Mutations in an antibody Fv modelled against a KfrA N-terminal DNA-binding domain-containing protein from Aeromonadales

Target sequence: MSNQDIINAIHGLMREGKSITTASVKARLNGPVNMAQLLQLVSRYKQSPDSLPAADNPAPAAPETAGQQPELAARVAELEARVARLEQWLEQKR

Starting heavy and light variable domains: VH: EVQLVQSGAEVKKPGESLKISCKGSGYISILKAIGWVRQMPGKGLEWMGFIKPAYGTINYAPSFQGQVTISADKSISTAYLQWSSLKASDTAMYYCARGSLGIDDRYIESWGQGTLVTVSS VL: DIQMTQSPSSLSASVGDRVTITCRASQSVDDDLAWYQQKPGKAPKLLIYAASTLQSGVPSRFSGSGSGTDFTLTISSLQPEDFATYYCQQLYDPPYTFGQGTKVEIK

The two are predicted to dock like this:
């Protein structure tokens, strides 16, 4: 069970508005779980939810209107790169 | 200190449509999780549902599924509650509620001031 | 749906009294429970989250206890500003149902 599988399960629970605990995350995982990784990631979420890496799987098909987070993340990354280049250009014109 | 400002009180007749709003001050991220709560005159609080715009998730309590529409416009930091055909039993105070931004967005840290909707002949 | 039942529905008390309000869930909600205070004409205010954690700015006379299905809000020494209606809410699983409320009145 990879760290990304655990991260994806946490995001699934967040999306559904459900309680996030080692038990609830484990219930969403198939097969054996590395409990040290599970505890670490759940603890990280509870300390700072925004520090958790993004999910890398599409939202569950249950809502036919599932969000387009992967496309949005890619677009944000592109915009950040463009802003960085523009900021470099402005610095040079001084 | 994020504030939620709701649209003004409404007086309507049965069968009319209505859309009330809840606007957050500050950054768009304050619409991380917005819930709606109904309070009928002299009664308790009722959870109606929530929207999480970043996930594209809308969840309705069963008794409100199909009765109202919850939506949001991230570009103007505004959530909406909407009826296509009001009933007299929709007379109530409606609160929007913002989940915590820092720890667990299920816990309501901030409430709008409420929008009173009165539906009468 | 998880039903939340508060007890009592109302109570009368004097300033200085110890007040206890209970909330029972129809199934376990772990510690995913919040308590709110609401005064007439005002939006509710969060008092307690995660069953027992006091929200910032809330006086220490308020405390919460319990887990699973049975929860208690306690006001150790009732003050004049504490006369209000109190609600519990489960946040374990949507819909995030409220209890029916407990009105605390002056005796």
């Amino acid at each position: 069970m990879s760290n990304q599988d655990i991260i994806n399960a946490i995001h699934g629970l967040m999306r559904e508005g459900k309680s996030i605990t080692t038990a609830s995350v484990k219930a969403r995982l198939n097969g054996p779980v590395n409990m040290a990784q599970l505890l670490q990631l759940v603890s990280r979420y509870k300390q700072s939810p925004d520090s958790l890496p993004a999910a890398d799987n599409p939202a569950p098909a249950a809502p036919e209107t599932a969000g387009q987070q992967p496309e949005l993340a890619a677009r944000v990354a592109e915009l950040e790169a463009r802003v960085a280049r523009l900021e470099q250009w402005l610095e040079q014109k001084r | 200190e994020v504030q939620l400002v709701q649209s003004g009180a409404e007086v309507k007749k049965p069968g009319e449509s209505l859309k009330i709003s809840c606007k957050g001050s500050g950054y768009i991220s304050i619409l991380k999780a917005i819930g709606w709560v109904r309070q009928m005159p002299g009664k308790g609080l009722e959870w109606m549902g929530f929207i999480k715009p970043a996930y594209g998730t809308i969840n309705y309590a069963p008794s409100f599924q199909g009765q109202v529409t919850i939506s949001a416009d991230k570009s103007i930091s505004t959530a909406y509650l909407q009826w296509s055909s009001l009933k007299a039993s929709d007379t109530a105070m409606y609160y929007c509620a913002r989940g915590s931004l820092g720890i667990d967005d299920r816990y309501i840290e901030s409430w709008g001031q409420g929008t009173l909707v009165t539906v009468s002949s | 749906d998880i039903q939340m039942t508060q007890s009592p529905s109302s109570l009368s008390a004097s300033v200085g009294d110890r007040v206890t309000i209970t909330c029972r869930a129809s199934q376990s909600v772990d510690d995913d429970l919040a308590w709110y205070q609401q005064k007439p004409g005002k939006a509710p205010k969060l008092l307690i989250y995660a069953a027992s954690t006091l929200q910032s700015g809330v006086p220490s006379r308020f405390s919460g206890s319990g887990s699973g299905t049975d929860f208690t809000l306690t006001i150790s020494s009732l003050q004049p500003e504490d006369f209000a209606t109190y609600y519990c809410q489960q946040l374990y699983d949507p819909p995030y149902t409220f209890g029916q409320g407990t009105k605390v009145e002056i005796k």

The site centers on a target loop, G17 to T21, and the helical stretch before it, which includes H11, M14 and R15. Target Y45, K46, P49 and D50 lie alongside. Initially, heavy CDR-H2 faces the helix, the light chain faces the loop, and heavy K32 forms a salt bridge with target D50. Numbering is sequential along each chain. All structures and binding effects are computed estimates that await experimental confirmation. Each candidate is made from and compared with the template, the best design so far.

Heavy Y55F and I103L with light L91S score far below the starting design, which remains the template. No reliable binding mode emerges. Heavy Y55 in CDR-H2 rests against target M14 and R15 and hydrogen-bonds to target H11, a bond that phenylalanine, lacking the hydroxyl, cannot make. Heavy I103 and light L91 only graze the target, so the hydroxyl is a plausible but unisolated cause.

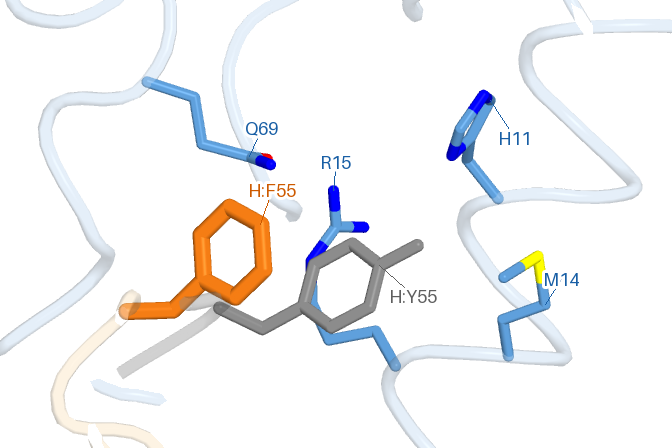
Heavy Y55F is overlaid on the template pose near target H11, M14 and R15, with the old side chain gray, the new one orange and target residues blue. These views use one predicted model apiece and draw its polar contacts as dashes; the description keeps to bonds found in a majority of the models.

Heavy K52F and D104I with light P94T are expected to reduce affinity sharply, and the Fv cannot be placed with confidence. In the template, heavy K52 donates a hydrogen bond to the target M14 backbone, light P94 lies against target G17, and heavy D104 skims target Y45. Phenylalanine has no side-chain donor and threonine lacks proline's rigid ring, so either mutation could contribute.

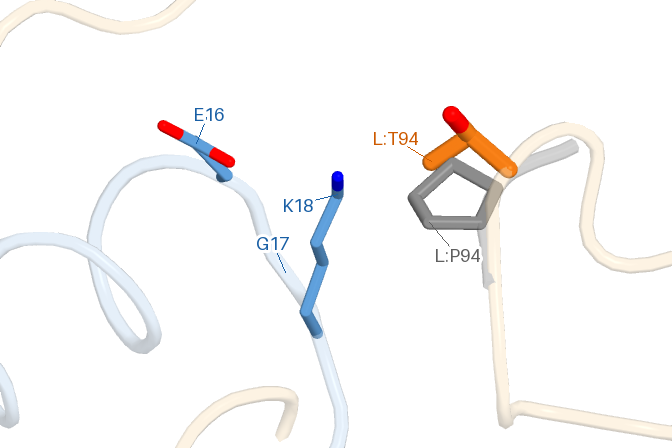
Light P94T is overlaid on the template pose beside target E16, G17 and K18.

Heavy F50I and G56S with light D93L come out far behind in the prediction, with no dependable docked structure. Leucine cannot keep the salt bridge between light D93 and target K18. Heavy F50 and G56 make only glancing contacts, although a smaller residue at the first and lost flexibility at the second might reshape CDR-H2.

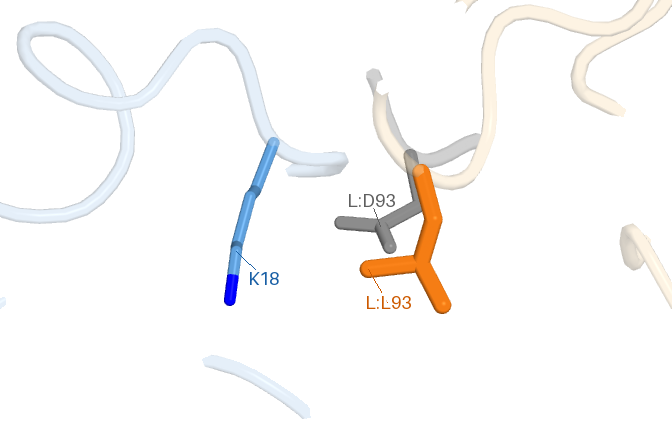
Light D93L is overlaid on the template pose beside target K18.

Heavy T57S with light Y92H is predicted to be beneficial and becomes the template. Heavy S57 keeps threonine's contact with target R15 and adds a hydrogen bond to its backbone, perhaps because the hydroxyl can approach more closely without the methyl group. Light H92 retains the backbone-to-backbone hydrogen bond with target S19 but loses tyrosine's packing there. As the Fv repositions, heavy F50 meets target G17 and heavy Y55 settles against target H11. The salt bridge from light D93 to target K18 disappears, which suggests that it is dispensable.

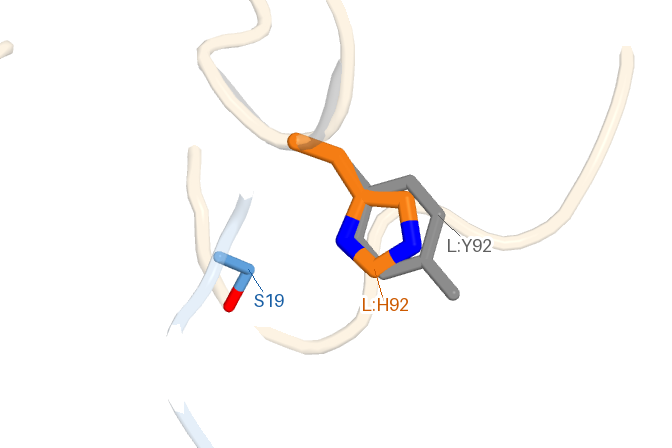
Light Y92H is shown beside target S19, with the earlier binder superposed on the new pose.

Heavy I28T and D104E with the reversion light H92Y score above the template and replace it. Heavy E104, one methylene longer than the aspartate that skimmed target Y45, now lies against target K46. Light Y92 regains its packing with target S19, while heavy position 28 has no lasting contact before or after. The orientation changes again, bringing heavy I30 and L31 onto target M14, and heavy L31 onto target P49. Heavy K32 loses its salt bridge with target D50, and heavy F50 its packing with target G17. The added nonpolar contact may outweigh these losses.

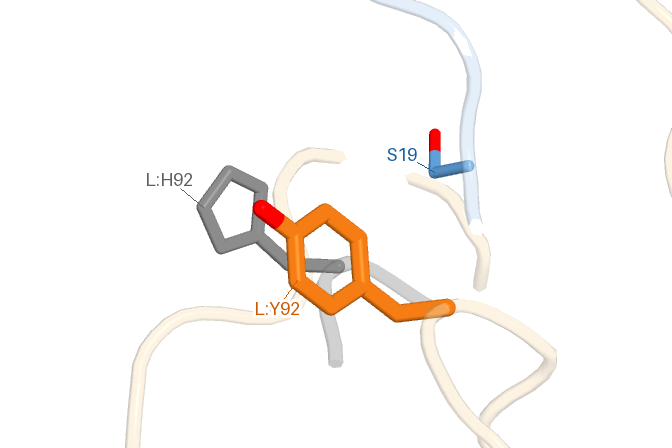
Light H92Y is shown beside target S19.

Heavy Y55Q and R106D are computed to be strongly unfavorable, leaving the binding mode unresolved. Glutamine removes the ring that spans target H11, M14 and R15. Heavy R106 in CDR-H3 hydrogen-bonds to the backbone of target G17 and K18 and leans on target S19. Aspartate is shorter, oppositely charged and unable to donate to backbone carbonyls, so both mutations probably cost interactions.

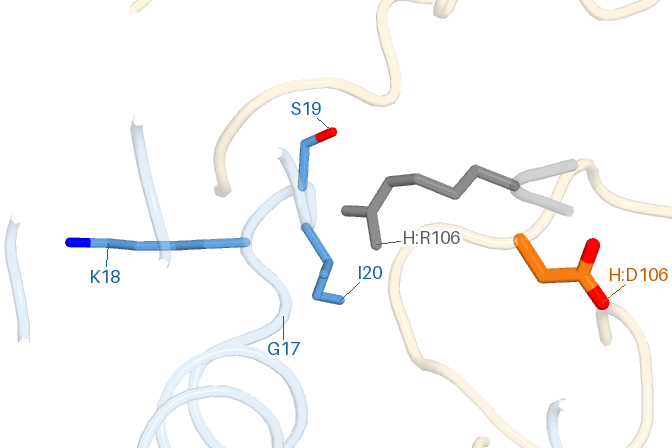
Heavy R106D is overlaid on the template pose near target G17, K18, S19 and I20.

Heavy F50T with light Y96G is predicted to be highly deleterious, and no credible complex is obtained. Light Y96 in CDR-L3 hydrogen-bonds to the target G17 backbone, while heavy F50 brushes target E16 and G17. Removing both rings eliminates that bond and may leave a cavity where the two chains cradle the target loop.

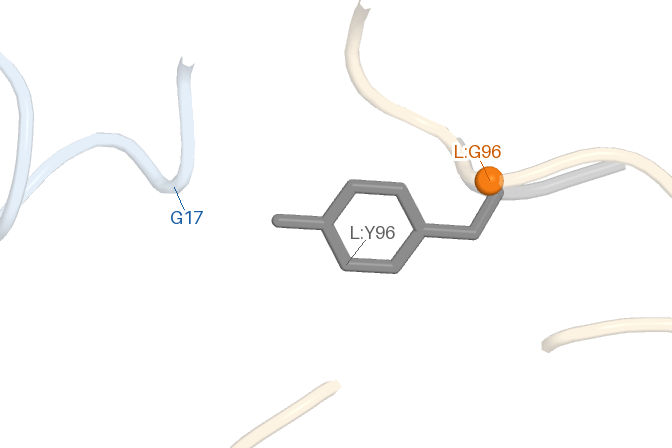
Light Y96G is overlaid on the template pose beside target G17.

Heavy Y55F with G102H scores far below the template and gives no trustworthy pose. Heavy G102 has no persistent target contact, but histidine could restrict or crowd CDR-H3. Phenylalanine again removes the hydrogen bond from heavy Y55 to target H11. The recurrence strengthens the case for the hydroxyl, although Y55F is accompanied by other mutations both times.

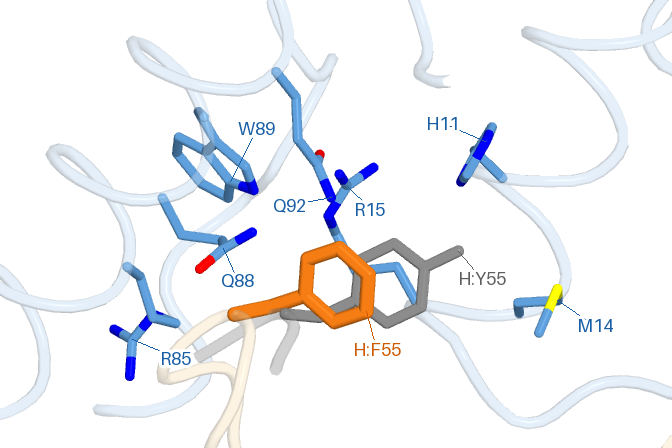
Heavy Y55F is overlaid on the template pose near target H11, M14 and R15.

Heavy G56N with light Y92L is predicted to be neutral and is not carried forward. Neither residue at heavy 56 engages the target steadily. Light L92 only skirts target G17, K18 and S19, giving up tyrosine's packing and backbone hydrogen bond with target S19. The Fv moves, and light D32 loses its hydrogen bond to target S19, as heavy L31 does its contact with target M14. The contacts do not explain why these losses cost so little.

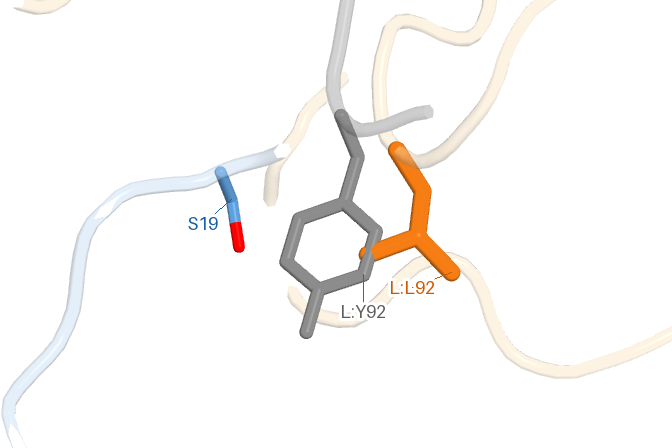
Light Y92L is shown beside target S19.

Heavy K52S with the reversion heavy E104D is expected to reduce affinity greatly, and the placement of the Fv becomes uncertain. Both mutations shorten a side chain. Serine probably cannot reach the target M14 backbone as lysine does, and aspartate may fall short of target K46. Because aspartate is compatible with a defined complex in earlier templates, suspicion falls more on K52S.

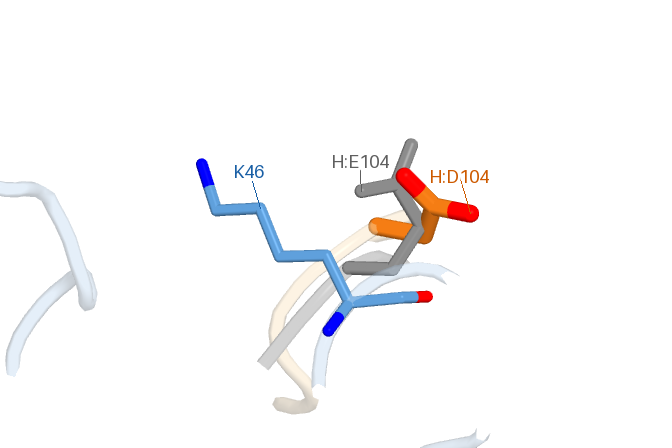
Heavy E104D is overlaid on the template pose beside target K46.

Heavy I103V with light P94G falls far behind in the prediction, without a well-defined complex. In this template, heavy I103 nestles among target I20, Y45 and K46, and light P94 covers target G17. Valine offers less nonpolar surface, and glycine both removes the ring and loosens CDR-L3. Their separate effects are unknown.

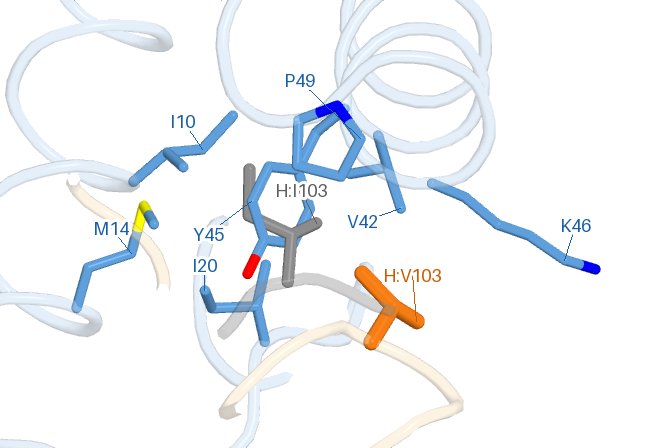
Heavy I103V is shown among target I10, M14, I20, V42, Y45, K46 and P49.

Heavy G56E and I103W score about level with the template, which is retained. Heavy E56, like the glycine, makes no stable contact. Heavy W103 keeps isoleucine's contacts with target I20, Y45 and K46 and extends to target I10, M14 and P49. The Fv adjusts, and heavy E104 forms a salt bridge with target K46. This largely nonpolar patch appears to have room for an indole, but why the extra contacts bring no net gain is unclear.

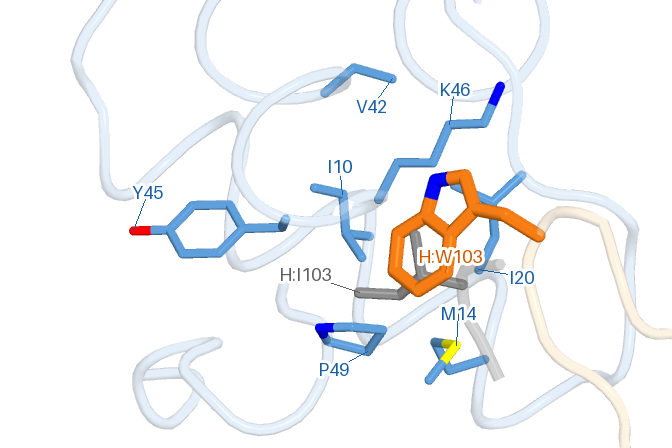
Heavy I103W is shown among target I10, M14, I20, V42, Y45, K46 and P49.

Heavy L31K and Y107R are expected to enhance affinity, and both enter the template. Heavy K31 in CDR-H1 keeps leucine's contact with target P49 but leaves target M14. Heavy position 107 has no sustained target contact as either residue. In the altered pose, heavy S29 and the backbone of heavy I30 hydrogen-bond to target D50, and heavy I30 also reaches target P49. Neither new charge forms a salt bridge with the target, so the benefit may come indirectly from a better seating of CDR-H1.

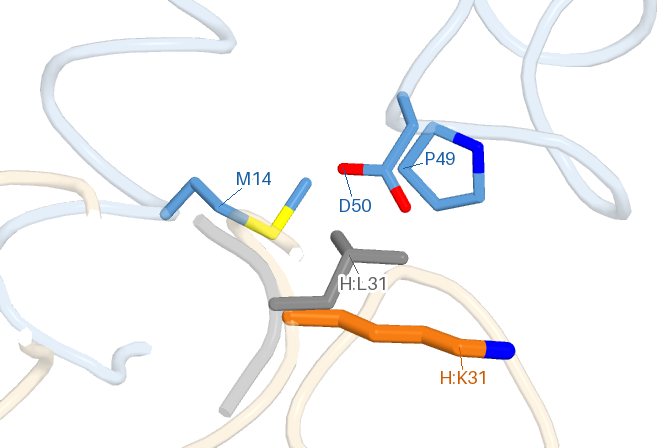
Heavy L31K is shown near target M14, P49 and D50.

Heavy S57D with E104M is computed to be very unfavorable and is discarded. Heavy D57 stays against target R15 but trades serine's hydrogen bond to the backbone for a salt bridge. Heavy M104 keeps the contact with target K46 and adds target Q47, while giving up the negative charge beside that lysine. Heavy K52, light D93 and light Y96 gain packing with target R15, K18 and G17, respectively. The lost bond or charge may matter, but the contacts do not account for so large a drop.

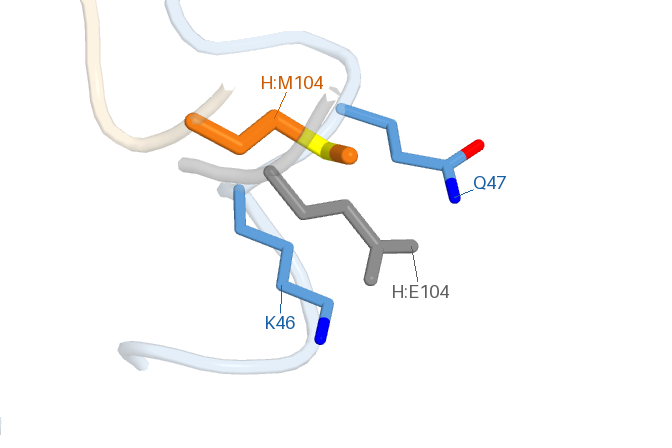
Heavy E104M is shown beside target K46 and Q47.

Heavy I30K with light P94W scores far below the template, with no convincing binding mode. Heavy I30 sits against target M14, P49 and D50, and its backbone hydrogen-bonds to that aspartate. Lysine would put a charge against the nonpolar part of this surface. Tryptophan may be too bulky where light P94 fits against target G17 and K18.

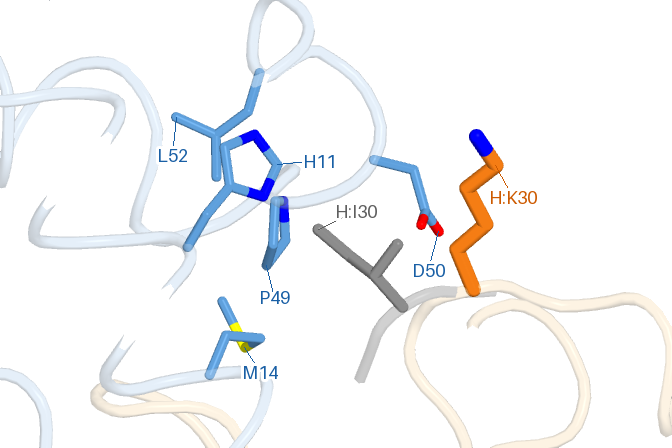
Heavy I30K is overlaid on the template pose near target M14, P49 and D50.

Heavy I30F and Y55I are predicted to be strongly deleterious, and docking is again inconclusive. Phenylalanine keeps heavy 30 nonpolar but may fit poorly between target M14 and P49. Isoleucine at heavy 55 loses both the flat ring against target M14 and R15 and the hydrogen bond to target H11, so hydrophobicity alone seems insufficient for this pair.

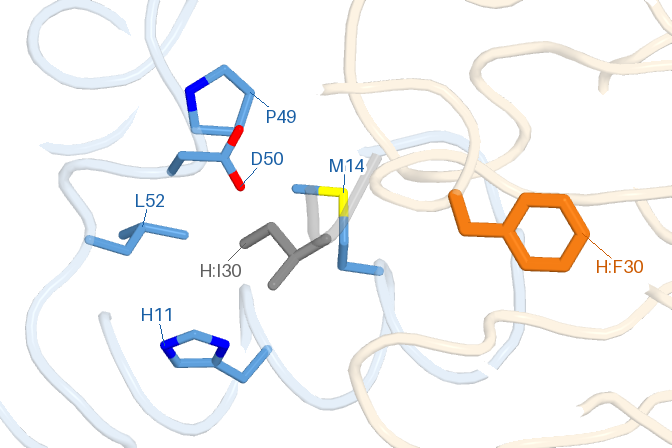
Heavy I30F is overlaid on the template pose near target M14, P49 and D50.

The best design overall carries heavy I28T, L31K, T57S, D104E and Y107R with the original light chain. It comes out far ahead of the start in the prediction, and its interface is modelled with moderate confidence.

Final sequences: VH: EVQLVQSGAEVKKPGESLKISCKGSGYTSIKKAIGWVRQMPGKGLEWMGFIKPAYGSINYAPSFQGQVTISADKSISTAYLQWSSLKASDTAMYYCARGSLGIEDRRIESWGQGTLVTVSS VL: DIQMTQSPSSLSASVGDRVTITCRASQSVDDDLAWYQQKPGKAPKLLIYAASTLQSGVPSRFSGSGSGTDFTLTISSLQPEDFATYYCQQLYDPPYTFGQGTKVEIK

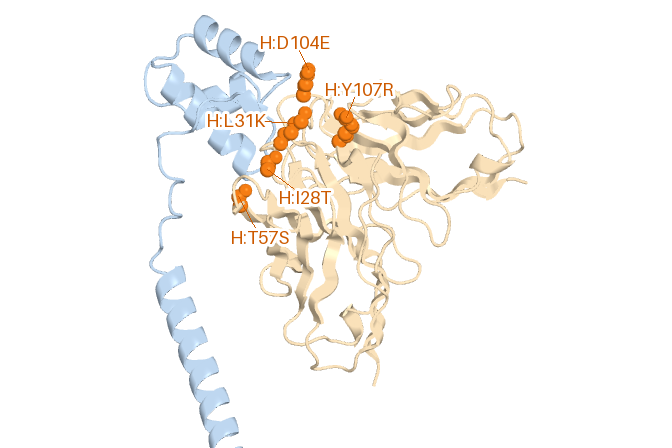
The final complex is shown with the target pale blue, the binder pale orange and side chains that differ from the start as orange spheres.

The predictions favor a binder that offers hydrogen-bond donors to the target backbone: a long lysine at heavy 52 for target M14, a small serine at heavy 57 for target R15, and arginine at heavy 106 and tyrosine at light 96 for target G17. They also favor tyrosine at heavy 55, pairing with target H11, and a compact proline at light 94 against the loop. Light D32 and Y92 hold target S19, although leucine at light 92 appears tolerated.

On the adjoining surface, the predictions favor isoleucine at heavy 30 against target M14 and P49, with its backbone and heavy S29 bonding to target D50. Heavy 103 suits isoleucine or tryptophan against target I20, Y45 and K46, with glutamate at heavy 104 beside the lysine. They argue against removing the donors, replacing light P94 or heavy I30, or counting on an added salt bridge to raise affinity. Since every candidate combines mutations, these preferences at single positions remain inferences.